Nanobody substitutions against a DUF3850 domain-containing protein

The target was a DUF3850 domain-containing protein, possibly a single domain of it. The binder was a 117-residue nanobody, and both chains were numbered sequentially.

Target sequence: MSNTVHKKILPEYFDLVKKGIKKFELRKDEDDIQVNDFLVLDEWNGKEYTGRYVAEQVVYVLRNASQYGLMEGYCIIGFY

Starting nanobody: EVQLVESGGGLVQTGGSLRLSCTASGSISSLDFMGWYRQVPGTQYELVAGILNNGKKNYEDSVKGRFTISRDNAKNTLYLQMNSLKPEDTGMYYCAGVNFRRNEYSWGQGTQVTVSS

Computed backbone of the complex, before any changes:
Amino acid sequence: MSNTVHKKILPEYFDLVKKGIKKFELRKDEDDIQVNDFLVLDEWNGKEYTGRYVAEQVVYVLRNASQYGLMEGYCIIGFY
Amino acid sequence: EVQLVESGGGLVQTGGSLRLSCTASGSISSLDFMGWYRQVPGTQYELVAGILNNGKKNYEDSVKGRFTISRDNAKNTLYLQMNSLKPEDTGMYYCAGVNFRRNEYSWGQGTQVTVSS
Repeated sequence: MSNTVHKKILPEYFDLVKKGIKKFELRKDEDDIQVNDFLVLDEWNGKEYTGRYVAEQVVYVLRNASQYGLMEGYCIIGFY
Repeated sequence: EVQLVESGGGLVQTGGSLRLSCTASGSISSLDFMGWYRQVPGTQYELVAGILNNGKKNYEDSVKGRFTISRDNAKNTLYLQMNSLKPEDTGMYYCAGVNFRRNEYSWGQGTQVTVSS
């Protein structure tokens, strides 16, 4: 069974993901997220959760890419 | 709680086809994700195909072009059309569904698919 990882997302980025424009997330690699896991982005406006969320299935994770400018300990999570 | 029941597995020759069905006890519209997983005994479960409630589909590379997932909300049924079957497709196939807000996972009993050479 795929695992589910929740992350906060600000409204402007939430809208881009929901519209299918933003197809990635740059995050600290705290959750050992894997291809085929679910990334659930809970909209948070800086004070509280708004109640909206968007779920994506992970199709790619870039790790260990400091030679390309990705800060150590971070990953880029790709989804359709 | 949604209960899932698989059917349609069986024995088939290489190159053959099977259609798996997964029928839910309640409305599948409450499930944000539905998918088919498979396992050869002694191995990890492998996601074969998945579909999100927004219609986006994802397939394991080895089944792309051969398998088609679809979802019929009116019939509360998830399907997997499996064409051009290979011996490596042999395994127990499980239907799964996820409600993200409730963090609830539903998992069927499995249906055996055996592809003979």

The binding site on the target comprised strand residues Thr4, His6, Asn36, Phe38, Val40, Tyr53 and Ala55 through Val59, together with loop residues at the N-terminus and Tyr80 at the C-terminus.

All structures and outcomes here were computed rather than measured, and remain plausible but untested predictions. Each design was built from and compared with the reference, the best design up to that point, which was initially the starting sequence. Substitutions always refer to the binder.

1. The first design combined D32L in CDR1 with Y105W in CDR3. Asp32 had hydrogen-bonded to target Tyr53, while Tyr105 had lain against target Met1 and hydrogen-bonded to Thr4. Benchmarked against the reference, the variant ranked lower for predicted binding and was dropped. It could not be placed reliably on the target. Leucine cannot accept a hydrogen bond from tyrosine, which may have contributed.

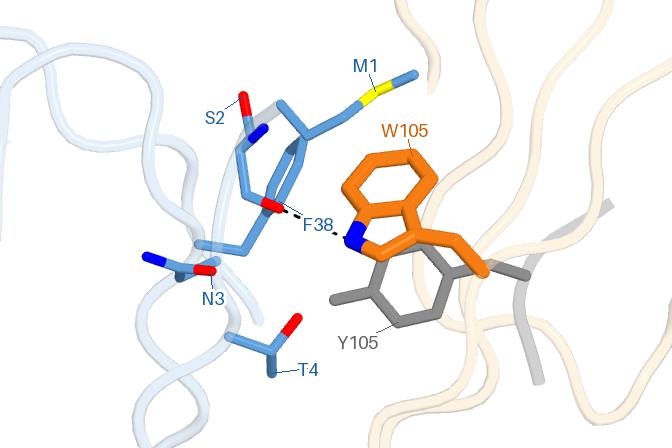
Close-up of Y105W near target Met1, Ser2 and Thr4, with the old side chain gray, the new one orange and target residues blue. Throughout, dashed lines are the polar contacts of just the one model drawn; the text counts only contacts that most of the models share.

2. K57W and N58I altered CDR2, where Lys57 had grazed target Tyr80 and Asn58 had hydrogen-bonded to target Asn36 and rested on Gln57. Carrying both, the binder was predicted to attach less firmly, and neither was kept. Its position was uncertain, but a hydrophobic isoleucine plausibly suited these polar amides poorly.

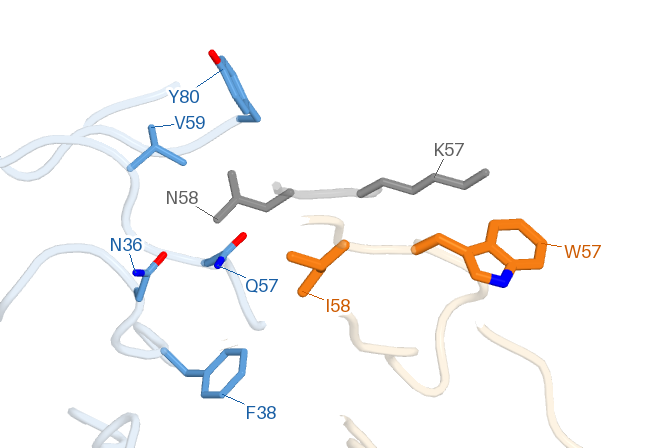
Close-up of N58I and K57W near target Asn36, Gln57 and Tyr80.

3. F33Y, L52F and V98Y changed one position in each CDR. Phe33 had packed against target Phe38, Leu52 had contacted target Glu56, and Val98 had only brushed Phe38. For this variant, the modelled interface bound worse, and the reference stood. No dependable arrangement emerged to show which substitution was responsible.

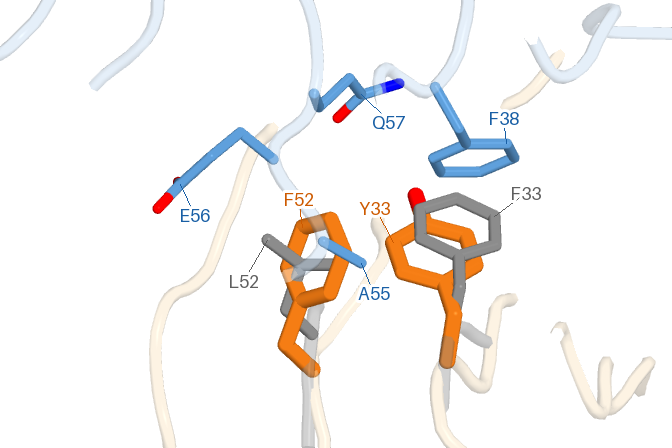
Close-up of L52F and F33Y near target Phe38 and Glu56.

4. The next design carried D32N, V98R and F100V. Asp32 had bonded to target Tyr53, Val98 had skirted target Phe38, and Phe100 had covered target Thr4, Phe38, Val40 and Ala55. It ranked below the reference for predicted binding and was discarded. The complex was poorly defined, although valine was probably too small to cover that largely nonpolar patch.

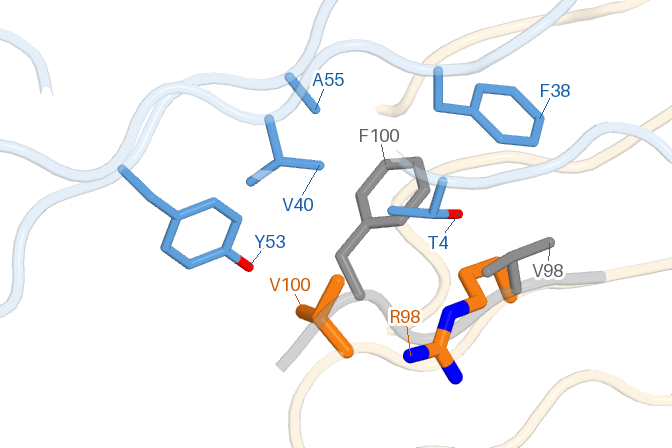
Close-up of F100V and V98R, laid onto the reference pose, near target Thr4, Phe38, Val40 and Ala55.

5. K57G and R101G removed the side chains that had lightly touched target Tyr80 and lain against target Tyr53, respectively. With these glycines, the binder was expected to attach less firmly, so the reference remained. No clear binding position was found. Lost packing on Tyr53 or greater loop flexibility could have accounted for this.

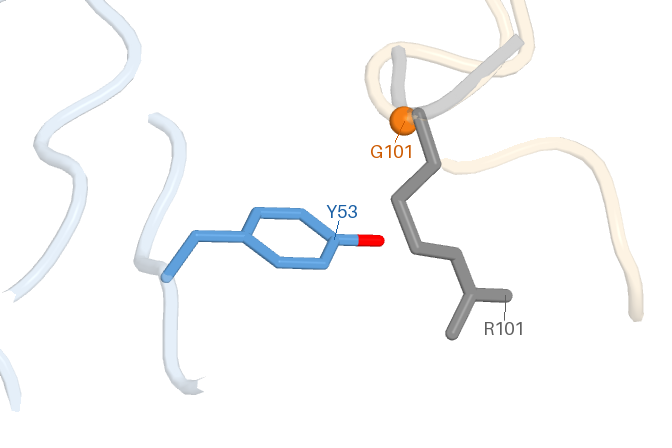
Close-up of R101G, laid onto the reference pose, near target Tyr53.

6. F33Y was combined with K56R and Y105E. Phe33 had contacted target Phe38, and Tyr105 target Met1 and Thr4. Lys56, near the like-charged target Lys23, had formed a salt bridge with target Glu56 and a hydrogen bond to the Tyr80 backbone. The interface was predicted to bind worse, and the design was set aside. Without a trustworthy placement, the contacts offered no explanation.

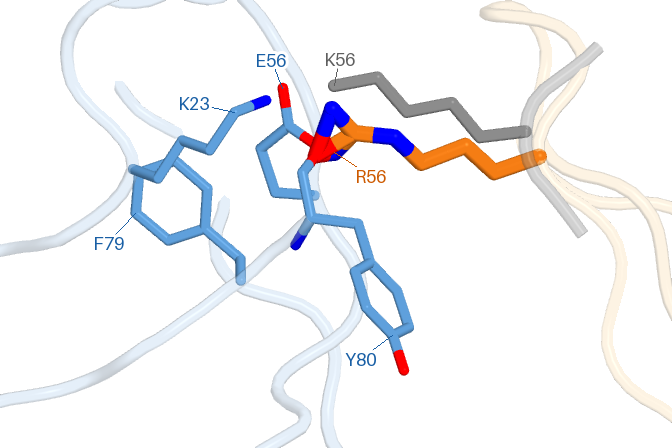
Close-up of K56R near target Lys23, Glu56 and Tyr80.

7. L52F, N58R and V98Y were introduced together. Leu52 had touched target Glu56, Asn58 target Asn36 and Gln57, and Val98 the edge of target Phe38. Against the reference, the variant ranked far higher for predicted binding and became the new reference. Phe52 packed against Phe38, and Arg58 lay on target Tyr80 and hydrogen-bonded to its backbone. Tyr98 reached target Met1, Ser2 and Phe38, bonding to the Ser2 backbone. Elsewhere, binder Lys56 was no longer close to target Lys23, and binder Tyr105 lost a bond to target Thr4.

The larger side chains probably filled space and reached backbone partners that the originals could not. L52F and V98Y had also appeared in design 3, so their value apparently depended on adding Arg58, avoiding Tyr33, or both.

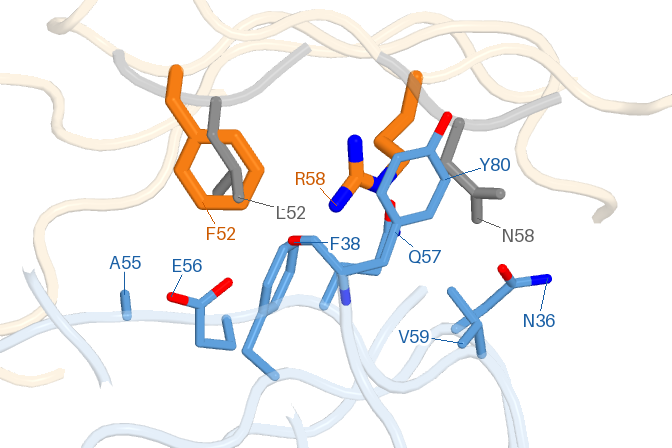
Close-up of N58R and L52F near target Asn36, Phe38, Glu56 and Tyr80.

8. F52W, R101A and Y105W followed. Phe52 had rested on target Phe38 and Tyr105 on target Met1, while Arg101 had packed against target Tyr53 and bonded to the Gly51 backbone. Carrying these substitutions, the binder was predicted to attach much less firmly, and none was retained. Its placement was unresolved. The tryptophans may have crowded the interface, and alanine lacked the reach of arginine.

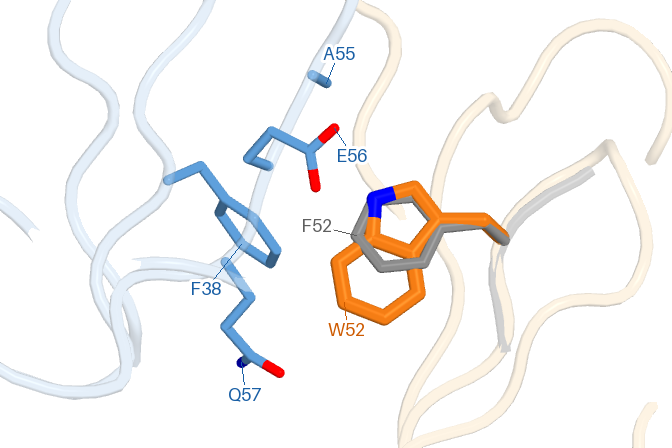
Close-up of F52W, laid onto the reference pose, near target Phe38 and Glu56.

9. D32E and Y105K replaced an aspartate that had bonded to and packed against target Tyr53, and a tyrosine that had lain on target Met1. For this variant, the modelled interface bound better, and it became the reference. Glu32 preserved the hydrogen bond to Tyr53, Lys105 bonded to the target Ser2 backbone, and binder Lys56 gained packing on target Tyr80. A flexible hydrogen-bond donor may have suited the exposed N-terminal backbone, although the two substitutions were not tested separately.

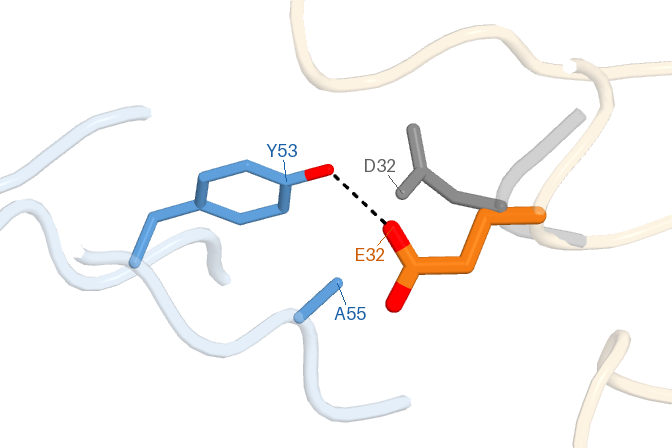
Close-up of D32E near target Tyr53 and Ala55.

10. Y98M and R101V both fell in CDR3. Tyr98 had packed against target Ser2 and Phe38 and bonded to the Ser2 backbone, and Arg101 had contacted target Tyr53. The variant ranked far below the reference for predicted binding and was dropped. No reliable complex was obtained. Methionine lacked tyrosine's ring and hydroxyl, and valine was probably too short to lie along Tyr53.

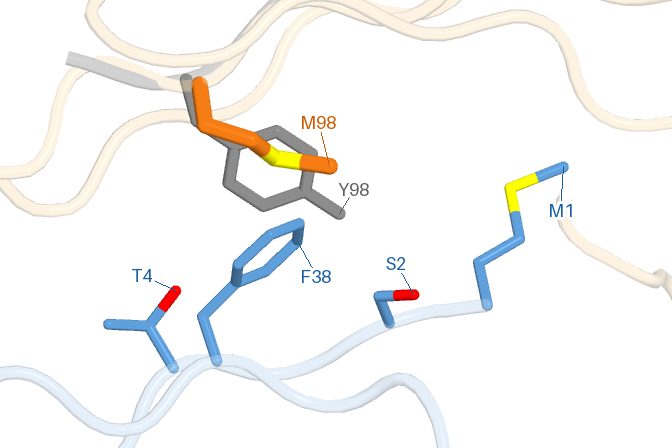
Close-up of Y98M near target Met1, Ser2, Thr4 and Phe38.

11. Y98F, R101K and K105R were conservative substitutions. Tyr98 had contacted target Ser2 and Phe38, Arg101 had lain on target Tyr53, and both Tyr98 and Lys105 had bonded to the Ser2 backbone. With all three, the binder was expected to attach less firmly, and the reference was unchanged. Phe98 and Lys101 preserved the packing, and Arg105 kept its bond, but the hydrogen bond from position 98 disappeared. This suggested, without isolating it, a role for the tyrosine hydroxyl.

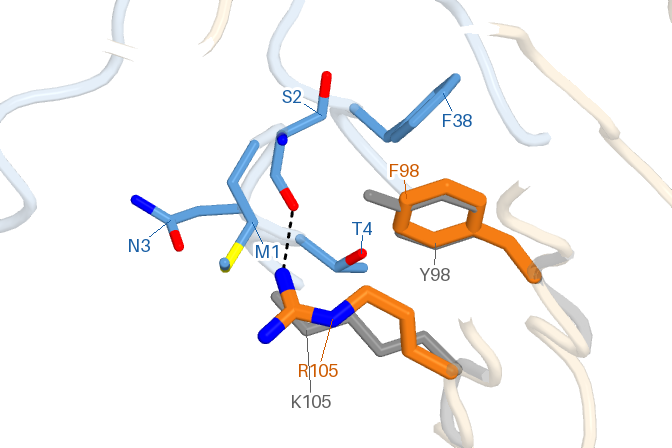
Close-up of Y98F and K105R near target Ser2, Thr4 and Phe38.

12. The next design combined F33W, N53D and K56R. Phe33 had packed against target Phe38, Asn53 had made no stable contact, and Lys56 had rested on target Tyr80 and bonded to its backbone. The interface was predicted to bind better, and all three were carried into the new reference. Trp33 stayed on Phe38, and Asp53 remained without a steady partner. Arg56 kept the Tyr80 bond and formed a salt bridge with target Glu56. Binder Phe52 left Phe38 and lay on target Gln57, while binder Tyr37 lost packing on target Ser2.

The salt bridge and broader indole ring were plausible contributors. K56R had also been part of design 6, so it did not ensure a gain in every combination.

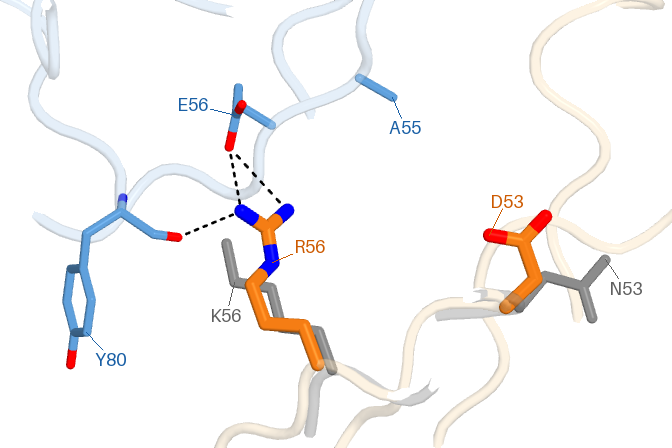
Close-up of K56R and N53D near target Ala55, Glu56 and Tyr80.

13. F52L, R56S and Y98L each shortened a side chain. Phe52 had contacted target Gln57, Arg56 target Glu56 and Tyr80, and Tyr98 target Ser2 and Phe38. Benchmarked against the reference, the variant ranked far lower for predicted binding and was discarded. Leu52 and Ser56 made no lasting contacts, and Leu98 touched only Phe38. Binder Arg58 also lost target Asn36 and Val59, and binder Tyr94 lost target Met1. New hydrogen bonds from the binder's Phe100 backbone to target His6 and from Lys105 to target Asn3 apparently did not compensate.

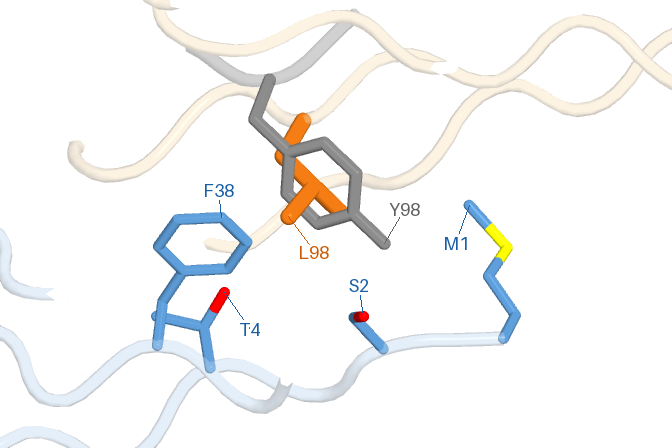
Close-up of Y98L near target Ser2, Thr4 and Phe38.

14. E32D, R58L and F100L were tested together. Glu32 had bonded to target Tyr53, Arg58 had bonded to target Asn36 and packed against Val59 and Tyr80, and Phe100 had covered the patch around target Val40. Carrying these, the binder was predicted to attach much less firmly, and the reference stood. Its position could not be established. Aspartate had bonded to Tyr53 in earlier references, making the leucines the likelier cause.

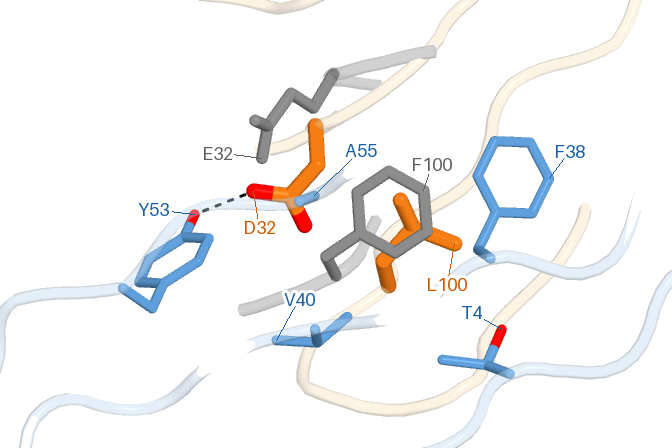
Close-up of F100L and E32D near target Phe38, Val40 and Tyr53.

15. F100L was paired with R56D. Phe100 had lain across target Thr4, Phe38, Val40 and Ala55, and Arg56 had engaged target Glu56 and Tyr80. For this variant, the modelled interface bound far worse, and neither substitution was kept. Asp56 had no stable partner and was probably repelled by Glu56. Leu100 gained a backbone hydrogen bond to target His6 but no longer reached Val40. Binder Trp33, Tyr37 and Phe52 gained packing, whereas Tyr37 lost its bond to the target Ser2 backbone and Arg58 lost target Asn36 and Val59.

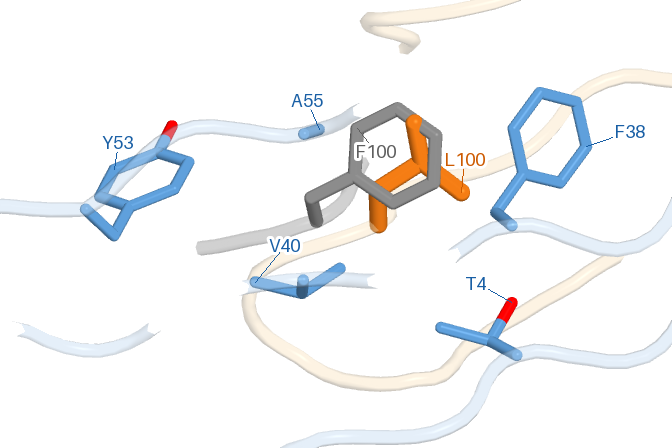
Close-up of F100L near target Thr4, Phe38, Val40 and Ala55.

16. E32K, F52N and R56D replaced the binder's contacts with target Tyr53, Gln57, and Glu56 and Tyr80, respectively. The variant ranked far below the reference for predicted binding and was dropped. No convincing orientation was found. The charge reversals plausibly removed the hydrogen-bond acceptor for Tyr53 and set like charges together at target Glu56.

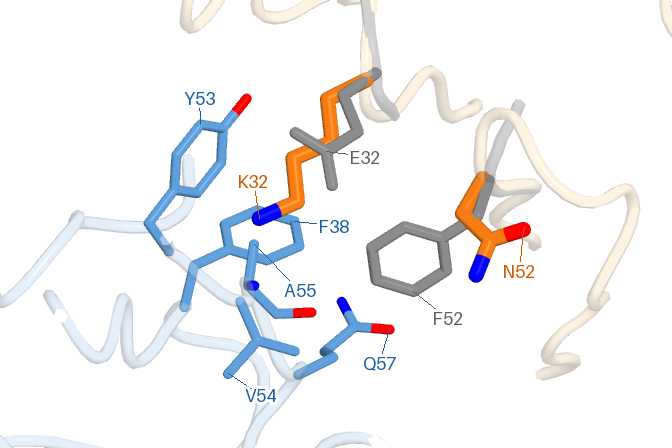
Close-up of E32K and F52N, laid onto the reference pose, near target Phe38, Tyr53 and Gln57.

17. F100E and N103G altered CDR3, where Phe100 had occupied the patch around target Phe38 and Val40, and Asn103 had grazed target Thr4 and His6. With this pair, the binder was expected to attach much less firmly, and the reference remained. The binding position was indeterminate. Burying a carboxylate against nonpolar side chains would be costly, and the glycine may also have loosened the loop.

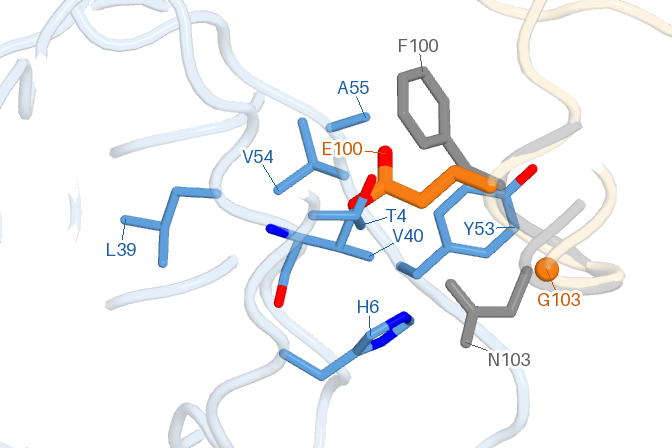
Close-up of F100E and N103G, laid onto the reference pose, near target Thr4, His6 and Val40.

18. R58K and Y98K placed lysines where Arg58 had contacted target Asn36, Val59 and Tyr80, and Tyr98 had engaged target Ser2 and Phe38. The interface was predicted to bind far worse, and the design was set aside. Lys58 retained Asn36 and Val59 but exchanged Tyr80 for target Gln57. Lys98 kept Phe38 and bonded to target Thr4 instead of Ser2. Binder Phe52 and Arg56 gained contacts, but binder Lys105 and Tyr94 lost their hold on target Ser2 and Met1. Lysine probably could not replace the flat guanidinium or aromatic groups.

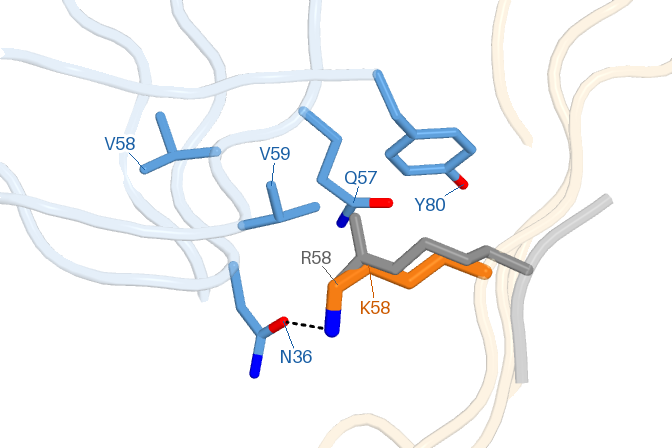
Close-up of R58K near target Asn36, Gln57, Val59 and Tyr80.

Design 12 was the best overall, with a confidently modelled interface and far better predicted binding than the start. It carried D32E, F33W, L52F, N53D, K56R, N58R, V98Y and Y105K.

Final design: EVQLVESGGGLVQTGGSLRLSCTASGSISSLEWMGWYRQVPGTQYELVAGIFDNGRKRYEDSVKGRFTISRDNAKNTLYLQMNSLKPEDTGMYYCAGYNFRRNEKSWGQGTQVTVSS

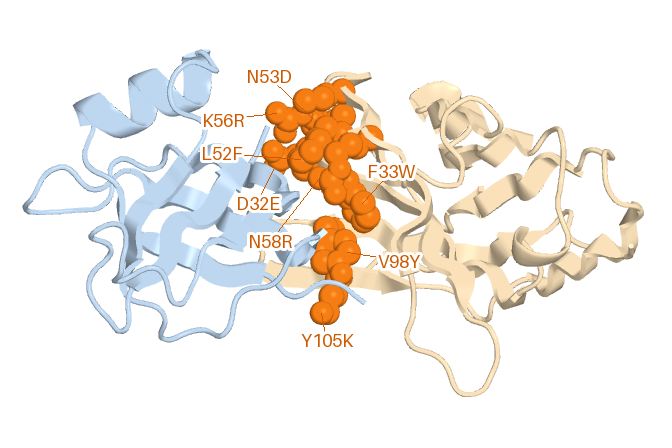
The whole final complex, with the target pale blue, the binder pale orange and side chains that differ from the start as orange spheres.

Because substitutions were always combined, preferences at individual positions remained inferences. At the nonpolar patch around target Phe38, the predictions favored binder aromatics: Trp33, Phe100 extending to Val40, and Tyr98, which also bonded to the Ser2 backbone. At the target's N-terminus, they favored Lys105 as a further hydrogen-bond donor, with framework Tyr37, Tyr45, Tyr94 and Trp107 around Met1. Toward the C-terminus, they favored Arg56 for target Glu56 and the Tyr80 backbone, Arg58 spanning target Asn36, Val59 and Tyr80, and Phe52 against target Gln57. Target Tyr53 was best matched by an acidic acceptor at binder position 32 and the long side chain of Arg101.

The predictions disfavored designs with smaller or charged residues at binder position 100, replacements for Tyr98 or Arg58, short side chains at 101, or loss of the acid at 32. They also disfavored those with serine or aspartate at 56, tyrosine at 33, or tryptophan or glutamate at 105.